The target is a VOC domain-containing protein.

Target sequence: MARALKINHVTLIVDNLEKAGEFYQNELGLEPLAAFRFDYPVMFFKFNDEQQLHLSEWEDTTSFRGHICVQVDDFNSIFFRMKELNVIDVKPWGKVRQLPDGAMQMFVRDPAGNLVEISSTPGGEVDPLIFKDEFYEEGLYVSNRNDFRGFRSDDATLYHK

Starting antibody Fv, numbered sequentially along each chain: VH: EVQLVESGGGLVQPGGSLRLSCAASGFNLSYHETHWVRQAPGQGLEWVAYIKPVYGQASYADSVKGRFTISADTSKNTAYLQMNSLRAEDTAVYYCARFDIKMSSRSKINRFAYWGQGTLVTVSS VL: DIQMTQSPSSLSASVGDRVTITCRASQSIRNRLAWYQQKPGKAPKLLIYSATNLQSGVPSRFSGSRSGTDFTLTISSLQPEDFATYYCQQVHSGWVPDTFGQGTKVEIK

Every structure and binding outcome here is predicted, and none is measured.

The first mutant combines heavy-chain Y31W and I101M. Y31, in CDR-H1, rests on target E18 and M43, while I101, in CDR-H3, lies against target D39, Y40 and P41. The predicted hold on the target tightens, and both mutations are kept. M101 retains the same partners, while W31 also reaches target G21, E22, Q25 and F45, hydrogen bonding to E22. Broader coverage of this helix may help, though neither mutation is tested alone.

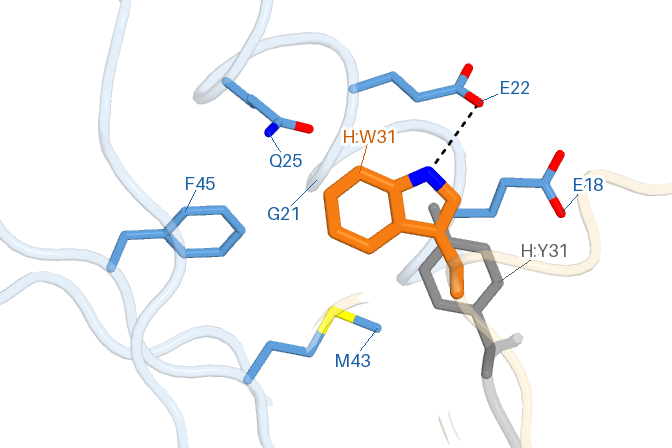
Heavy-chain Y31W beside target E18, E22, Q25 and M43, with the old side chain gray, the new one orange and target residues blue. Here and below, any dashes link polar atoms that lie close in one sampled model; the discussion ignores those that don't recur across predictions.

Heavy-chain S104D and S105Q replace CDR-H3 serines, the first against target E59 and the second grazing W58 and D60. The prediction shows no appreciable effect, so the running best stands. Both replacements keep those contacts, and the acid beside E59 brings no evident penalty.

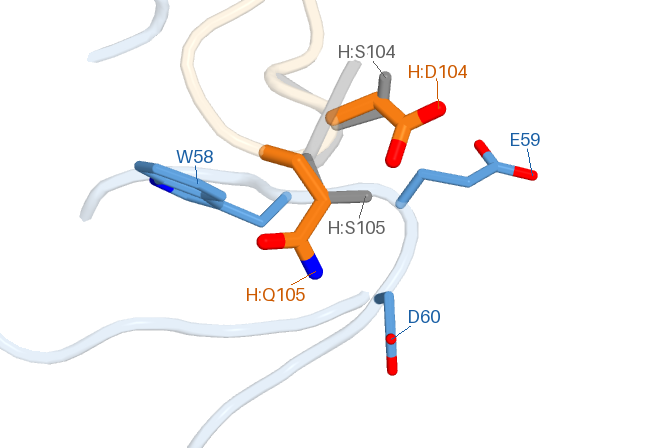
Heavy-chain S104D and S105Q with target W58, E59 and D60.

Heavy-chain Y55Q and K108V come with light-chain V96G. Y55, in CDR-H2, covers target L33 to A35 and M43 and bonds to the F44 backbone. K108 pairs with target D39 and touches Y40, while V96 has no steady partner. Predicted affinity rises, and all three join the running best. Q55 keeps target L33 and A34, V108 keeps Y40, and G96 brushes R37. Light-chain R30 gains a salt bridge to target D39, while light-chain R32 trades its own for a backbone hydrogen bond. These contacts do not readily explain the gain.

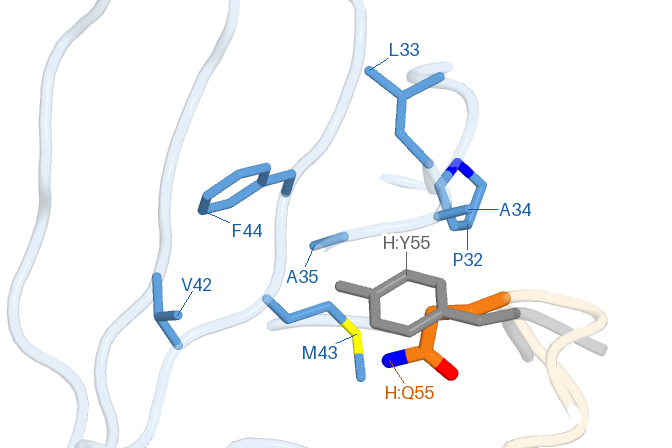
Heavy-chain Y55Q with target P32 to A35 and V42 to F44.

In CDR-H1, heavy-chain F27Q and E33P replace a ring that skims target E18 and an acid paired with target R37. Expected binding is greatly diminished, and both are dropped. No reliable pose emerges. Losing the salt bridge is a plausible cause, and proline may also distort the loop.

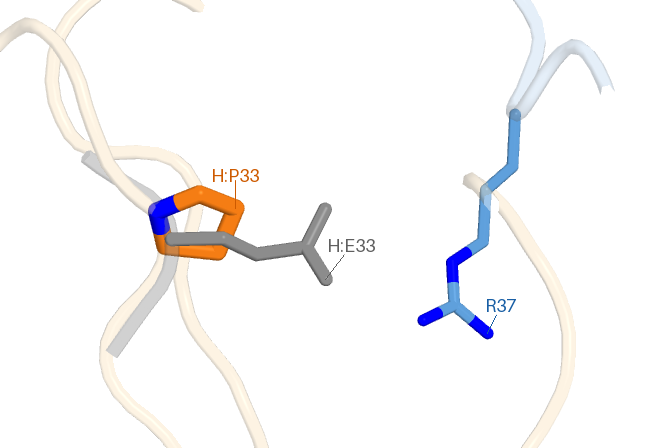
Heavy-chain E33P near target R37, overlaid on the earlier design's pose.

Heavy-chain E33N changes the same partner of target R37, while light-chain R32A replaces a CDR-L1 arginine that rests on target D39 and bonds to its backbone. The modelled interface is plausibly far less stable, so the running best stays. Again the antibody cannot be placed confidently. A setback without proline strengthens the case for the heavy-chain E33 charge, although R32A could contribute.

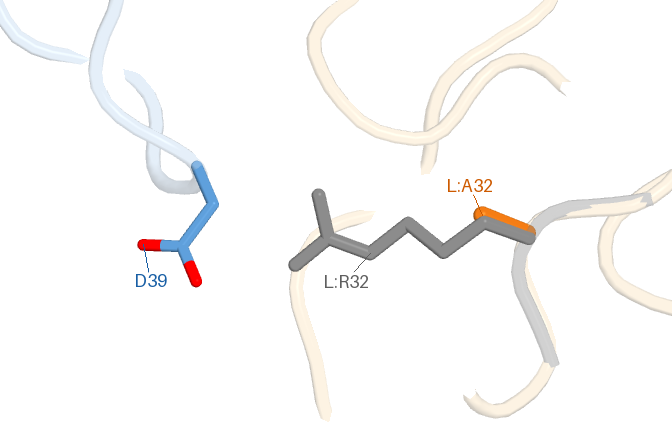
Light-chain R32A near target D39, overlaid on the earlier design's pose.

Heavy-chain S30Y and G56R alter CDR-H1 and CDR-H2 positions that lack steady target contacts. The computed hold is tighter, and both carry forward. Y30 lies against target Q25 and hydrogen bonds to it, while R56 bonds to the target P32 backbone. The longer side chains probably help by reaching polar groups that serine and glycine leave unused.

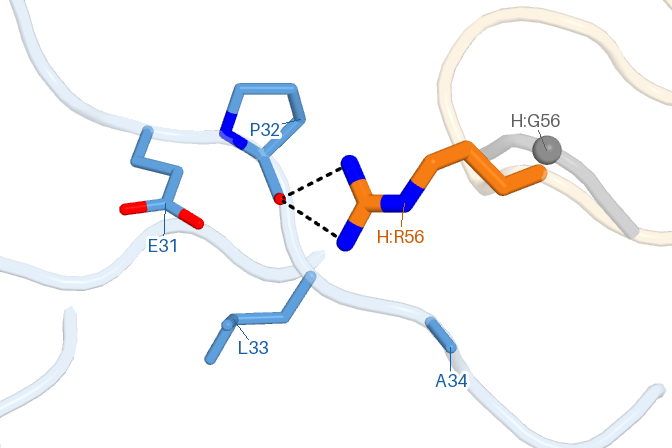
Heavy-chain G56R with target E31 to A34.

The next mutant carries heavy-chain F27H, H35Y and F99E. F27 lightly touches target E18, and H35 and F99 lightly touch target R37. The prediction is strongly unfavorable, and none is kept. Without a trustworthy pose, contacts cannot explain this, though the original residues may support the shape of the loops.

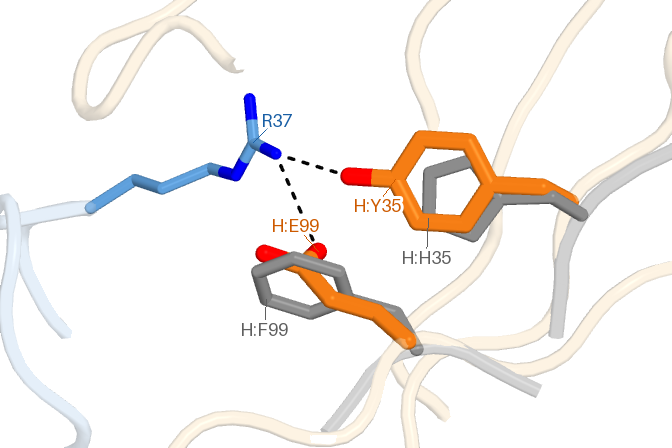
Heavy-chain H35Y and F99E around target R37.

Heavy-chain Y50F alters a ring lying against target R37. Light-chain R32K alters an arginine that now meets target D39 through packing, a salt bridge and a backbone hydrogen bond. Predicted affinity roughly matches the running best, which is retained. F50 has no steady contact and K32 keeps only the backbone bond, suggesting that the lost interactions are dispensable here.

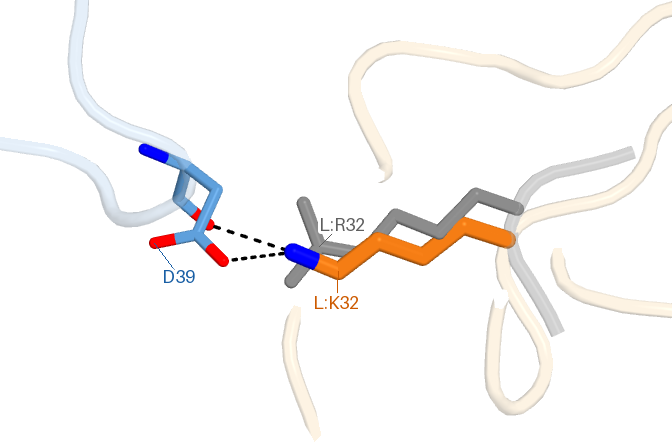
Light-chain R32K beside target D39.

Heavy-chain W31H and light-chain W95D replace two tryptophans, one spanning the target helix, M43 and F45, the other resting on target F36 from CDR-L3. Binding is expected to be much diminished, and the mutant is set aside. Its pose is too uncertain to read. Smaller, more polar side chains probably suit these nonpolar surfaces poorly, but either mutation could be responsible.

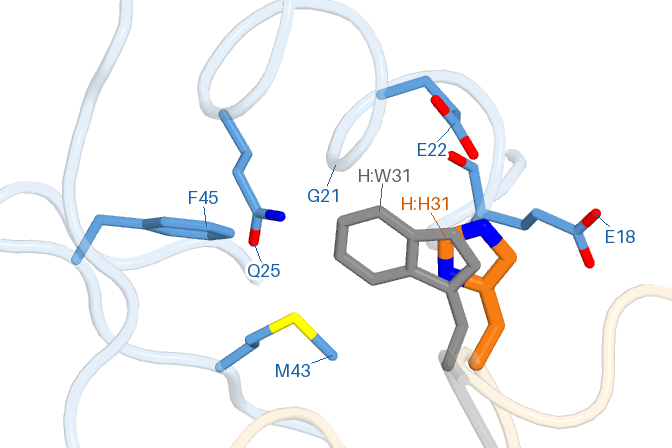
Heavy-chain W31H overlaid on the earlier design's pose, near target E18, E22, M43 and F45.

Heavy-chain Y30S and F99R replace the tyrosine bonded to target Q25 and the phenylalanine grazing target R37. Modelled target engagement is reduced, leaving the running best unchanged. S30 loses Q25, and R99 puts a positive charge close to R37. Both lost contact and repulsion are plausible costs.

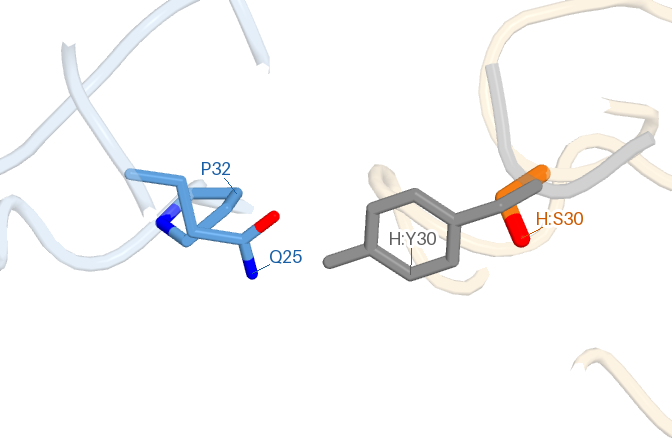
Heavy-chain Y30S with target Q25 and P32.

Heavy-chain W31Y and Q55F accompany light-chain H92P. W31 covers the helix patch, Q55 now only skims target L33 to A35 and V42 to F44, and H92 packs and hydrogen bonds with target R37 and F38. The predicted interface is plausibly less stable, and none is adopted. Y31 loses target F45, F55 meets A35, and P92 keeps only packing against R37. The salt bridge from light-chain R30 to target D39 also disappears. Weaker polar anchoring of this target loop may explain the decline.

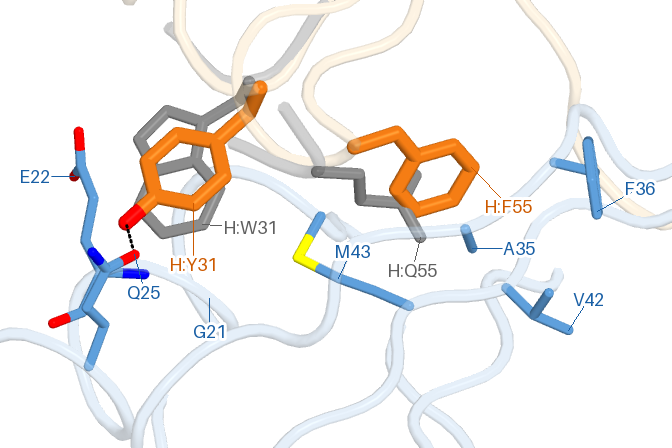
Heavy-chain W31Y and Q55F with target E22, Q25, A35 and M43.

Heavy-chain Q55V and M101W are combined with light-chain H92V. Q55 sits loosely near target L33 to A35, M101 rests on target Y40 and P41, and H92 holds target R37 and F38. The predicted hold is neither tighter nor looser, so the running best remains. V55 packs against target P32 to A34, and W101 extends to R37, F38 and V42. V92 makes only a backbone hydrogen bond to target R37, so gains and losses may cancel.

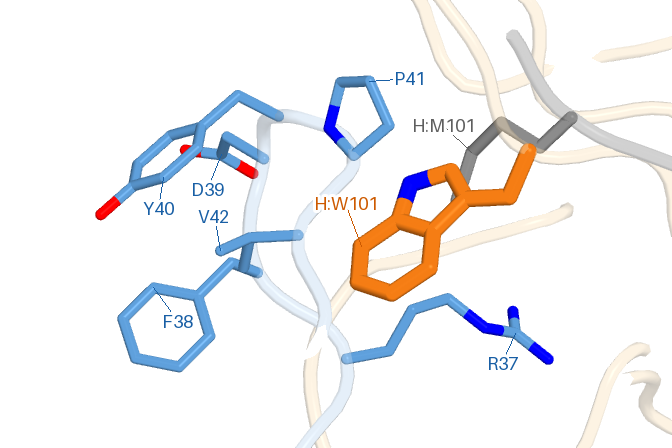
Heavy-chain M101W with target R37 to V42.

Heavy-chain W31F and S104R change the tryptophan on the helix patch and the serine against target E59. The prediction is favorable, and this becomes the running best. F31 keeps packing on target E18, G21, E22 and M43 but loses Q25, F45 and the E22 hydrogen bond. R104 adds a salt bridge to target E59, and heavy-chain Q55 bonds to the target F44 backbone. The new charge pair may help, but it is not isolated, and the earlier tolerance of aspartate argues against a simple charge rule.

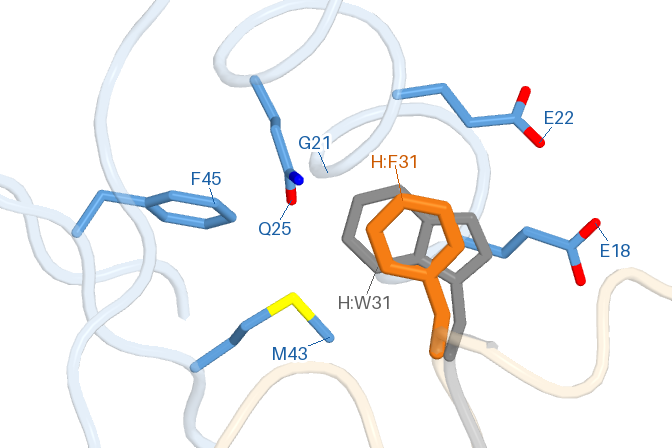
Heavy-chain W31F with target E18, G21, E22, Q25, M43 and F45.

Heavy-chain H35Y and R104L replace the histidine grazing target R37 and the arginine paired with target E59. Predicted affinity falls relative to the running best, and neither is kept. L104 still touches E59 but cannot form a salt bridge. Y35 hydrogen bonds to R37, while heavy-chain E33 loses its bridge to that residue. Either missing charge pair could account for the drop.

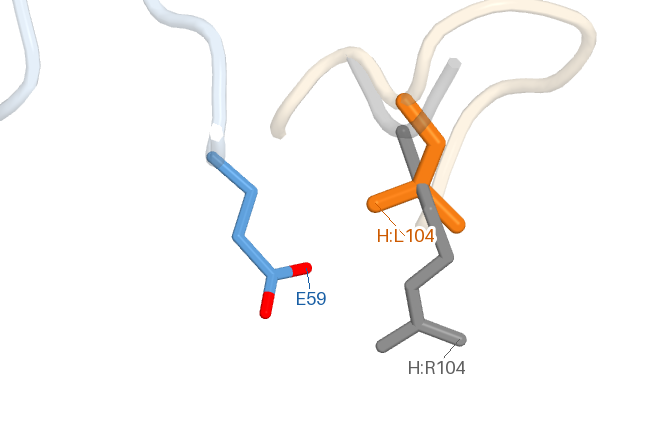
Heavy-chain R104L beside target E59.

The best design overall carries heavy-chain S30Y, Y31F, Y55Q, G56R, I101M, S104R and K108V, plus light-chain V96G. It is predicted to bind far better than the start, with a confidently modelled interface.

Final sequence: VH: EVQLVESGGGLVQPGGSLRLSCAASGFNLYFHETHWVRQAPGQGLEWVAYIKPVQRQASYADSVKGRFTISADTSKNTAYLQMNSLRAEDTAVYYCARFDMKMRSRSVINRFAYWGQGTLVTVSS VL: DIQMTQSPSSLSASVGDRVTITCRASQSIRNRLAWYQQKPGKAPKLLIYSATNLQSGVPSRFSGSRSGTDFTLTISSLQPEDFATYYCQQVHSGWGPDTFGQGTKVEIK

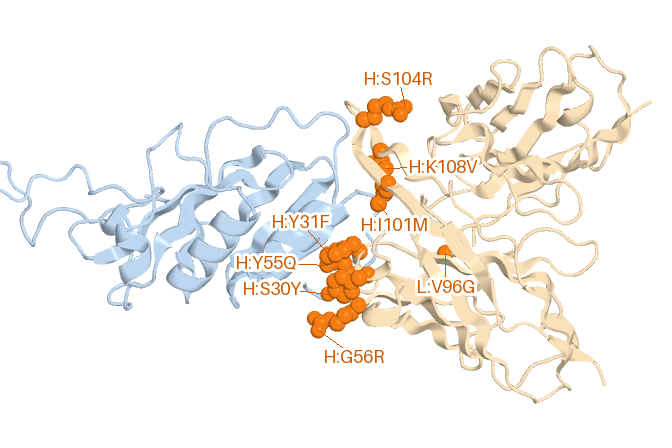
The final complex, with the target pale blue, the antibody pale orange and side chains that differ from the start as orange spheres.

The predictions favor complementary charges around the target loop from R37 to P41. Acids at heavy-chain 33 and light-chain 98 meet target R37, basic residues at light-chain 30 and 32 meet target D39, and light-chain H92 adds hydrogen bonds. Nonpolar side chains at heavy-chain 101, 103 and 108 cover target Y40, P41 and W58. On the target helix, the favored designs place phenylalanine or tryptophan at heavy-chain 31 and tyrosine at heavy-chain 30. They also use heavy-chain Q55 and R56 along target P32 to A35, and heavy-chain R104 beside target E59.

Because every mutant combines mutations, the cautions are inferences. The predictions argue against removing the acid at heavy-chain 33, placing either charge at heavy-chain 99, putting tyrosine at heavy-chain 35 or proline at light-chain 92, and swapping both heavy-chain 31 and light-chain 95 for smaller polar residues.